The binder covers a largely helical face of the dynein heavy chain coiled coil stalk domain-containing protein from Puccinia striiformis. A mostly hydrophobic stretch along one helix forms the core of this surface, bordered by the end of the target's chain and a more polar patch where a helix runs into a loop. All structures and binding effects described here come from computation, and none has been measured in the laboratory.

Target sequence: MSVTQSITKKKEADFKLNQILDGCQEAELKQKDLIQIQADLEHQRSFISKCSSVVIRDLADAEPAIKEAQAAVRNIEKRHLKELGTMGSPHEGVKLVMQSVCTILGRGTEDWKAMQGILRNNNFITSIMNFDTAKKVDHALCEKMNNNSLNLPSFNFDSIIQASNAGGPLCKWVIAQVKFSET

Starting design, a three-helix minibinder of 65 residues: SNEEALAYMRRIDYFLAKRMMKELGVPLDAEFLKEFQDKLEAAKSPEEIQKVFEEVAQKIFAMAQ

This is the structural model for those sequences.
Amino acid sequence: MSVTQSITKKKEADFKLNQILDGCQEAELKQKDLIQIQADLEHQRSFISKCSSVVIRDLADAEPAIKEAQAAVRNIEKRHLKELGTMGSPHEGVKLVMQSVCTILGRGTEDWKAMQGILRNNNFITSIMNFDTAKKVDHALCEKMNNNSLNLPSFNFDSIIQASNAGGPLCKWVIAQVKFSET
Amino acid sequence: SNEEALAYMRRIDYFLAKRMMKELGVPLDAEFLKEFQDKLEAAKSPEEIQKVFEEVAQKIFAMAQ
Repeated sequence: MSVTQSITKKKEADFKLNQILDGCQEAELKQKDLIQIQADLEHQRSFISKCSSVVIRDLADAEPAIKEAQAAVRNIEKRHLKELGTMGSPHEGVKLVMQSVCTILGRGTEDWKAMQGILRNNNFITSIMNFDTAKKVDHALCEKMNNNSLNLPSFNFDSIIQASNAGGPLCKWVIAQVKFSET
Repeated sequence: SNEEALAYMRRIDYFLAKRMMKELGVPLDAEFLKEFQDKLEAAKSPEEIQKVFEEVAQKIFAMAQ
């Protein structure tokens, strides 16, 4: 082997060694990036899992109140519903309950007589029984109900039932709908 | 029924997104939530619902940064 061939082989070996070292360094940097990405994804997964557990629990805790309110509305005596439907000058709290019910159902609230027409419709109770809170009570509606109705101390079953036997269960249903949607 | 199960999945994902926004300090924008709810209602399978949620979750994390 000539001296020239030996020098050429040494230069080729040095070049290959540097290529291997550069590749190892790139692989180490990529591994660090992958470890960080994996840690970020695991943090996100853990966060979503914690939030999911809370949501499932809170909805399960809120569901009995919806069922109880629906049962109270279903059990409104026909004579009490008729009393509300023919009431000429409603107590302010009773009017507010009907405005709240009609607002949640997506109906008009411009005057008492129009709302009494909604109440007298054969489908009124069925509309309440079949109401899908998750679909129909959005954030804006929830804020409106809290600011206009639920913020009043007298907006509760015990107060409203003194003015209307049908109004009490309807008030209970309104409160249950808003509280469920806030979960 | 299949429709009841899908409705339950959509409900959980809607409230889950709201909870995530609250915990991350992202404002509860009504238009954002309405668009999300419309996409959930358009999704007709568990796989489609999951994809809609994953997209919204990524947007929520990005808004939190």

The binder's first helix makes most of the contact. Its Ile12, Leu16, Arg19, Met20, Glu23 and Leu24 lie along the target helix from Phe47 to Asp58, while its Arg11, Phe15 and Lys18 reach the target's chain end around Phe180. The second helix meets the target's Ala134 and Lys135, and the third rests Phe53 and Phe61 against the target's Ile48. Every mutation below is made in the binder, on the best design so far.

## Variant 1: Phe15His

Phe15His, in the first helix, gives neither a better nor a poorer predicted binder than the starting design. The phenylalanine lies against the target's Val55, Leu59, Phe180, Ser181 and Thr183. Histidine, a smaller ring with polar nitrogens, loses Val55 and Phe180 but forms a hydrogen bond to the backbone of Thr183. The polar gain may roughly offset the lost hydrophobic contact. The starting design stays in place.

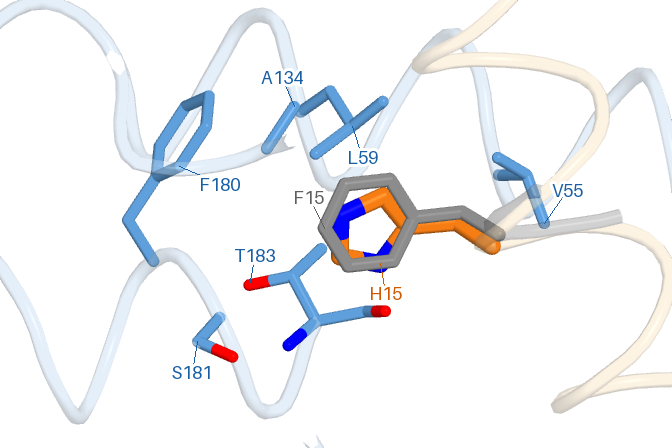
Phe15His, with the old side chain in gray, the new one in orange, and target residues including Val55, Leu59, Phe180 and Thr183 in blue. These views use one predicted model apiece and draw its polar contacts as dashes; the text counts only contacts that most of the models share.

## Variant 2: Lys22Arg

With Lys22Arg, predicted binding is about the same. The lysine, also in the first helix, only grazes the target's Glu182, whereas arginine hydrogen-bonds to the backbone of the target's Thr183. Elsewhere, the salt bridge between the binder's Arg19 and the target's Asp58 disappears. One polar contact seems to be traded for another, and the mutation is not kept.

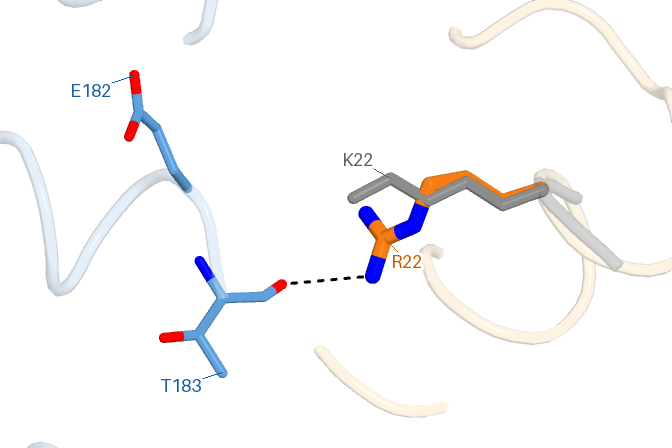
Lys22Arg beside the target's Glu182 and Thr183.

## Variant 3: Lys18Leu and Leu33Ile

Combining Lys18Leu with Leu33Ile makes a poorer predicted binder. The binder's Lys18 donates a hydrogen bond to the backbone of the target's Ser181, which a leucine side chain cannot do. In the second helix, Leu33 brushes the target's His139. Neither replacement keeps a steady hold on the target, and the binder's Arg19 again loses its salt bridge. The missing hydrogen bond is a plausible cause, but the mutations come together and their effects cannot be separated. Both are dropped.

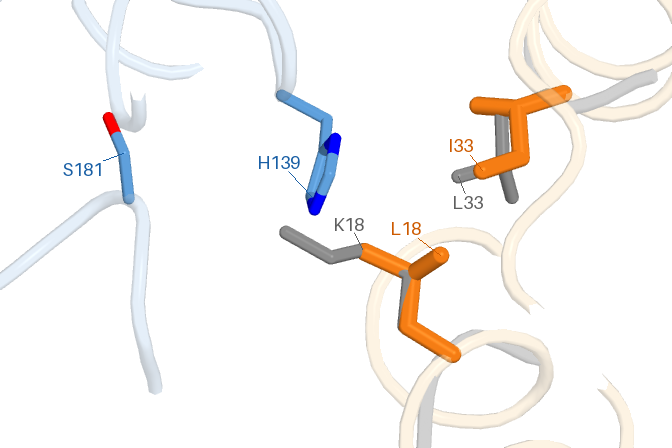
Lys18Leu and Leu33Ile, shown with the target's Ser181 and His139.

## Variant 4: Ala30Asp

The Ala30Asp variant is a better predicted binder. Alanine at this position in the second helix has no lasting contact with the target. Aspartate sits against the target's Asp138 and His139 and hydrogen-bonds to the backbone of His139 and Ala140. The binder's Gln58 also gains a hydrogen bond to the target's Gln44, while its Arg11 leaves the target's Phe180.

Placing an aspartate close to the target's Asp138 looks unfavorable, since like charges repel. However, backbone NH groups at the start of a helix often lack partners, and a carboxylate is well suited to accept their hydrogen bonds. That benefit probably outweighs the repulsion here. This variant becomes the best design so far.

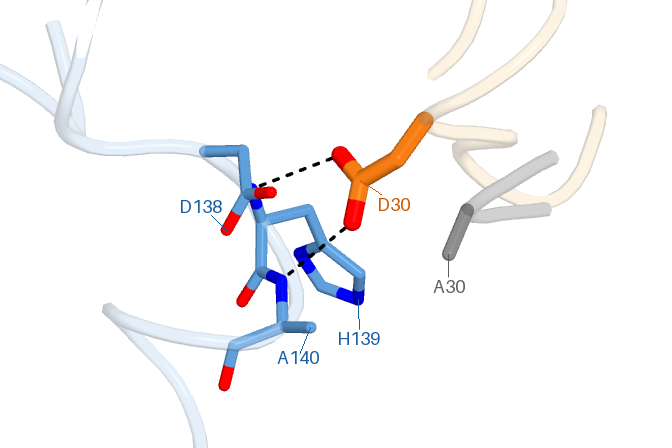
Ala30Asp next to the target's Asp138, His139 and Ala140.

## Variant 5: Lys22Arg

On the design carrying Asp30, Lys22Arg yields a comparable predicted binder. Arginine replaces the lysine's faint touch on the target's Glu182 with hydrogen bonds to the backbone of Glu182 and Thr183. These bring no evident benefit, perhaps because groups at the end of a chain are already well served by water. Lys22 stays.

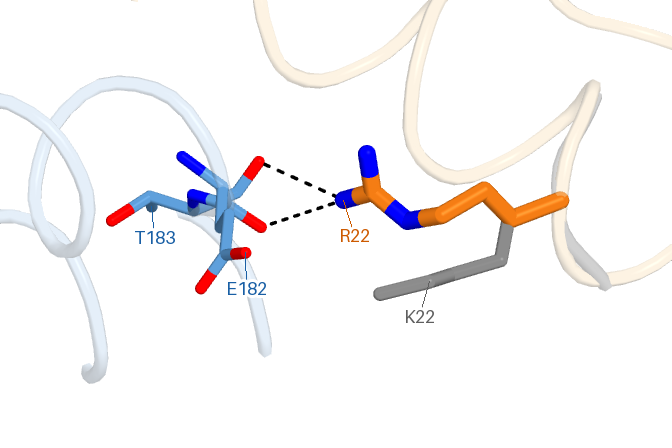
Lys22Arg with the target's chain-end residues Glu182 and Thr183.

## Variant 6: Phe15His

Phe15His, now made alongside Asp30, produces a better predicted binder. In this design the phenylalanine contacts the target's Leu59, Phe180, Ser181 and Thr183. Histidine gives up Ser181, keeps the others, adds Val55 and hydrogen-bonds to the backbone of Thr183. The binder's Arg11 returns to the target's Phe180, and its Arg19 loses the salt bridge to the target's Asp58.

In variant 1, the same hydrogen bond came at the expense of Val55 and Phe180. Here the ring has both the hydrophobic and the polar contacts, which may account for the difference, although it is unclear how Asp30 brings this about. A mutation's effect can depend on the rest of the design. His15 is carried forward.

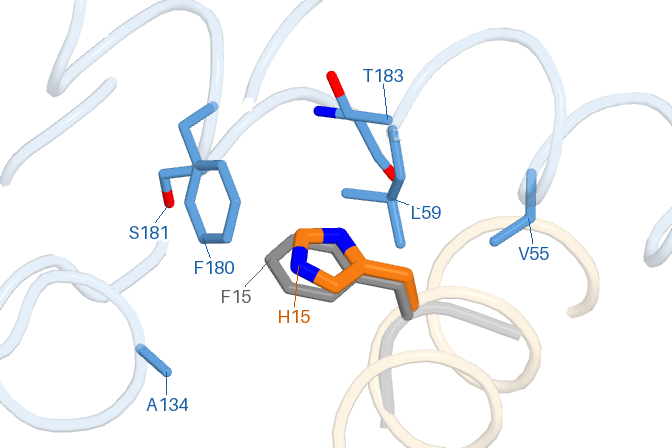
Phe15His among the target's Val55, Leu59, Phe180, Ser181 and Thr183.

## Variant 7: Ile12Val

Predicted binding is essentially unchanged by Ile12Val. The binder's isoleucine, in the first helix, rests on the target's Ile56. Valine is one carbon smaller and only skims the target's Val55, Ile56 and Leu59. A snug fit at this spot appears to matter little, and Ile12 is retained.

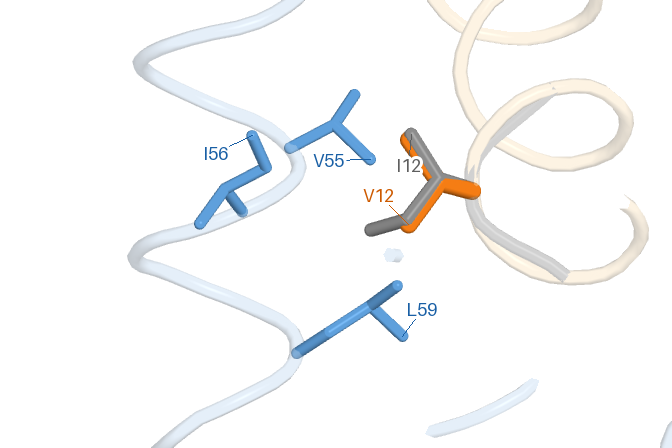
Ile12Val facing the target's Val55, Ile56 and Leu59.

## Variant 8: Ile12Val and Asp30Asn

The variant with both Ile12Val and Asp30Asn is a poorer predicted binder. The binder's Val12 this time keeps the contact with the target's Ile56. Its Asn30, however, loses the backbone hydrogen bonds to the target's His139 and Ala140 and barely reaches either residue.

Since Ile12Val alone makes little difference, suspicion falls on position 30. Asparagine has nearly the shape of aspartate and removes the repulsion with the target's Asp138, but its neutral amide is a weaker hydrogen-bond acceptor. Neither mutation is kept.

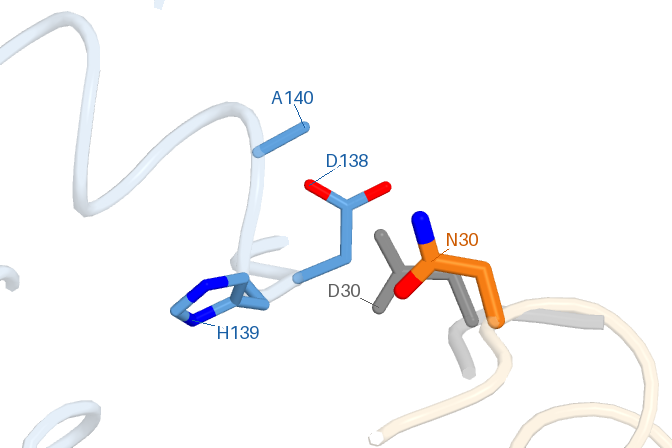
Asp30Asn, from the double mutation, near the target's Asp138, His139 and Ala140.

## Variant 9: Leu16Thr and Gln37Arg

Leu16Thr and Gln37Arg together give a better predicted binder. In the first helix, threonine contacts the target's Cys51 and Ser52, just as leucine does. In the second, arginine preserves the glutamine's hydrogen bond to the backbone of the target's Ala134 and leans on Ala134 instead of Lys135. The binder's Lys22 gains a hydrogen bond to the backbone of the target's Glu182, and its Glu41 no longer lies against the target's Lys135.

These modest shifts do not clearly explain the gain, and neither mutation can be credited alone. Both join the best design so far.

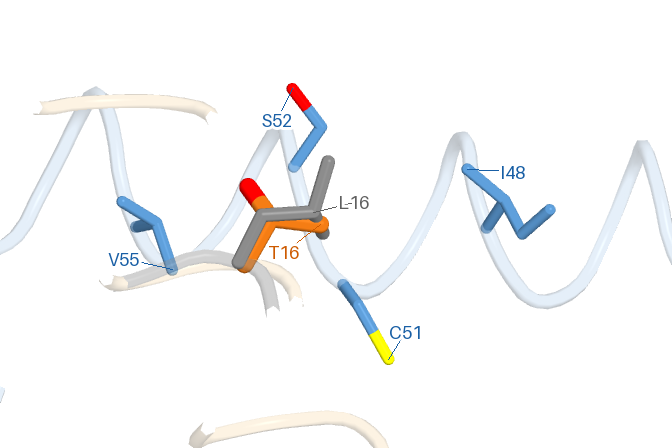
Leu16Thr, from the double mutation, with the target's Ile48, Cys51, Ser52 and Val55.

## Variant 10: Leu24Val

Leu24Val leaves the design an equally good predicted binder, or nearly so. Both side chains, late in the first helix, touch the target's Phe47. The smaller hydrophobic residue is apparently enough to reach the ring, but it offers no advantage, so Leu24 remains.

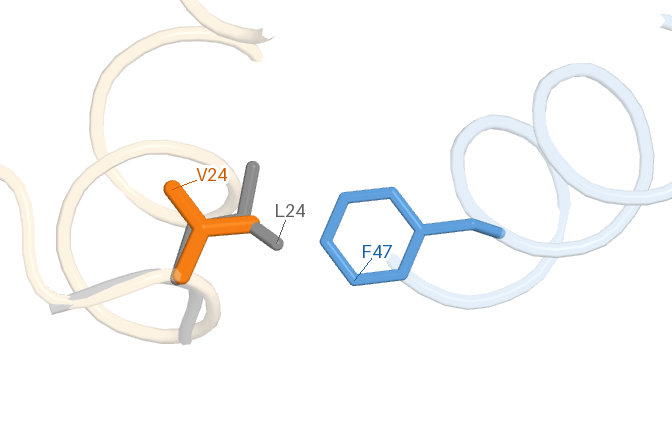
Leu24Val against the target's Phe47.

## Variant 11: Glu23Gln

Glu23Gln makes no appreciable difference to predicted binding. Glutamate and glutamine both lie against the target's Phe47, which suggests that this contact relies on the length of the side chain more than its charge. The binder keeps Glu23.

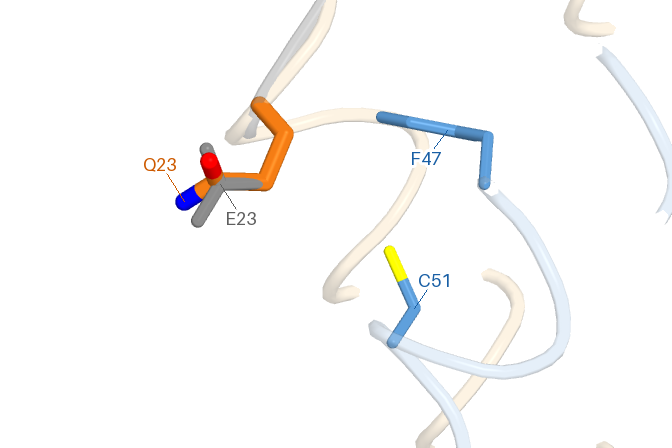
Glu23Gln alongside the target's Phe47 and Cys51.

## Variant 12: Asp30Ser

With Asp30Ser, the design is a far poorer predicted binder. Serine loses the hydrogen bonds to the backbone of the target's His139 and Ala140, leaving only a marginal touch on Ala140. The binder's Arg11 also slips off the target's Glu63, which it contacts in the best design so far, while its Glu41 regains the target's Lys135. Short and uncharged, serine seems unable to stand in for the carboxylate. This single mutation is direct evidence for the value of Asp30, which stays.

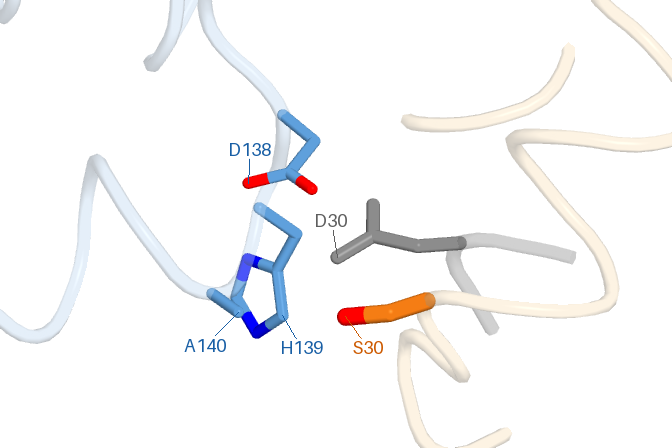
Asp30Ser at the target's Asp138, His139 and Ala140.

## Variant 13: Glu23Gln and Asp30Asn

Pairing Glu23Gln with Asp30Asn results in a much poorer predicted binder. The binder's Gln23 still meets the target's Phe47, but its Asn30 once more fails to hydrogen-bond to the target's His139 and Ala140. Glu23Gln is neutral by itself, so losing the aspartate is the likely cause, in line with variants 8 and 12. The pair is discarded.

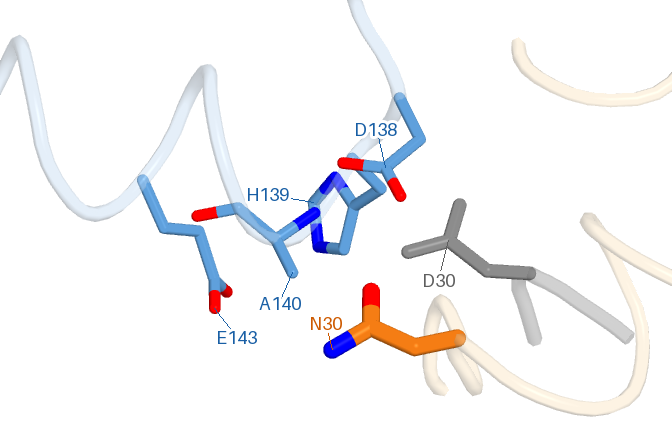
Asp30Asn, from the double mutation, shown with the target's Asp138, His139, Ala140 and Glu143.

## Variant 14: Arg37Glu

The charge reversal Arg37Glu gives a far poorer predicted binder. Glutamate forms a salt bridge with the target's Lys135, but it cannot donate the hydrogen bond that arginine makes to the backbone of the target's Ala134.

The changes spread to the first helix. The binder's Arg11 loses its salt bridge with the target's Glu63 and its contact with Phe180, moving to the target's Leu59 and Asp132, while the binder's Tyr14 meets the target's Lys135. The binder appears to shift, and the new salt bridge does not compensate. Arg37 is retained.

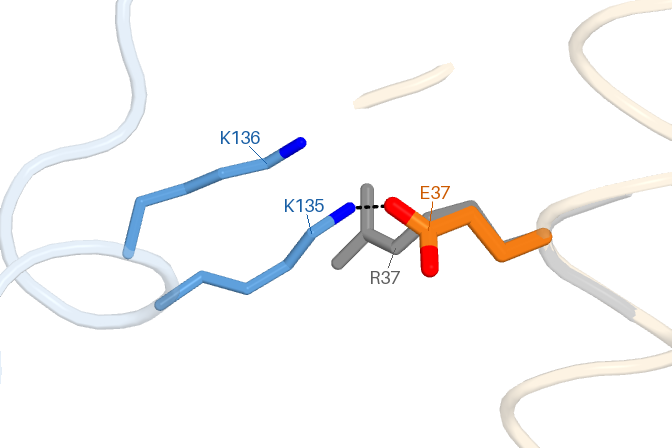
Arg37Glu near the target's Lys135 and Lys136, with the old binder laid onto the new pose.

## Variant 15: Lys18Arg

The Lys18Arg variant is about as good a predicted binder as the best design so far. Arginine exchanges the lysine's hydrogen bond to the backbone of the target's Ser181 for bonds to the target's His139 and the backbone of Glu182, against which it also rests. The binder's Lys22 meanwhile loses its own bond to Glu182. The contacts seem to be redistributed with no net gain, and Lys18 stays.

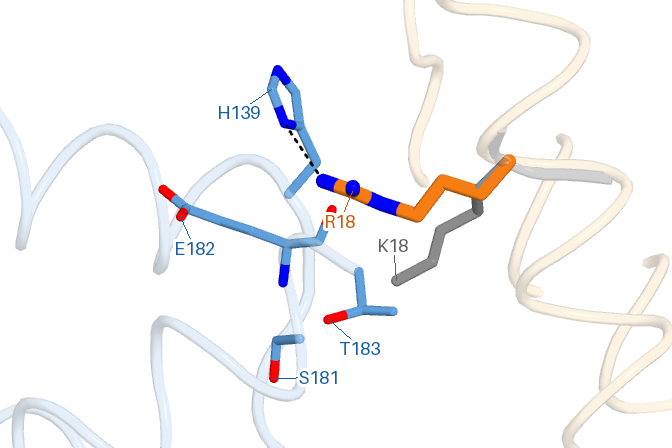
Lys18Arg with the target's His139, Ser181, Glu182 and Thr183.

## Variant 16: Arg37Val

Arg37Val makes the design a much poorer predicted binder. Valine is short, has no side-chain hydrogen-bond donor, and finds no stable contact with the target. The binder's Arg11 again parts from the target's Glu63, and its His15 leaves the target's Phe180. Glutamate and valine both forfeit the bond to the backbone of the target's Ala134 that glutamine and arginine make, suggesting that this bond helps hold the binder in position. The mutation is not adopted.

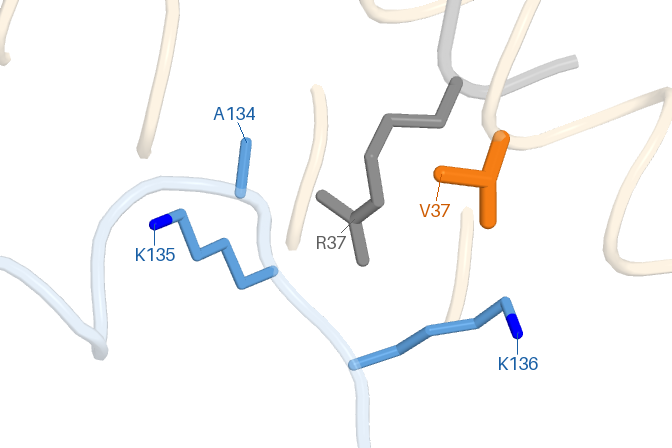
Arg37Val opposite the target's Ala134, Lys135 and Lys136.

## The final design

The best design overall is variant 9, which carries Phe15His, Leu16Thr, Ala30Asp and Gln37Arg. It is a far better predicted binder than the starting design, and its interface is modelled with confidence.

Final sequence: SNEEALAYMRRIDYHTAKRMMKELGVPLDDEFLKEFRDKLEAAKSPEEIQKVFEEVAQKIFAMAQ

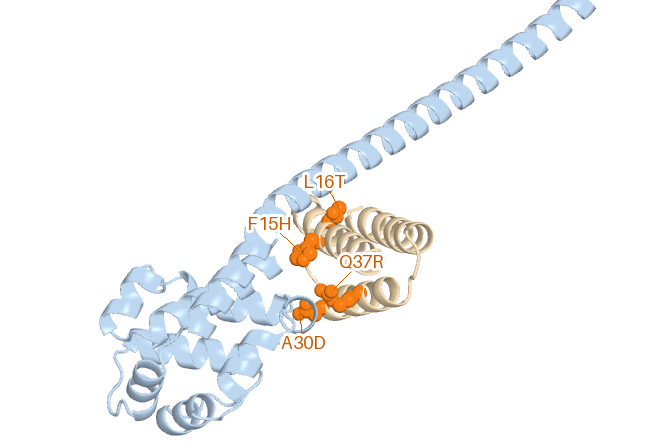
The final complex, with the target in pale blue, the binder in pale orange and the side chains that differ from the start as orange spheres.

## What this target wants from a binder

The predictions favor a hydrophobic core flanked by hydrogen bonds to the target's backbone. The binder's Met20, Phe53 and Phe61 cover the target around Phe47 and Ile48, though none of them is varied here. Nearby, binder positions 12 and 24 tolerate valine, position 23 tolerates glutamine, and position 16 accepts threonine in the company of Arg37.

The clearest predicted preferences lie in the binder's second helix. Position 30 calls for aspartate, which bonds to the backbone of the target's His139 and Ala140 despite the neighboring Asp138. Position 37 favors a long hydrogen-bond donor, such as arginine, that reaches the backbone of the target's Ala134. In the first helix, histidine at position 15 is favored once Asp30 is present, combining hydrophobic contact with a bond to the target's Thr183. Lysine and arginine serve about equally at binder positions 18 and 22.

The predictions argue against serine or asparagine at binder position 30, glutamate or valine at 37, and the pairing of Leu18 with Ile33. They also caution against judging by charge alone: the aspartate beside a like charge improves predicted binding, while the glutamate that gains a salt bridge greatly weakens it.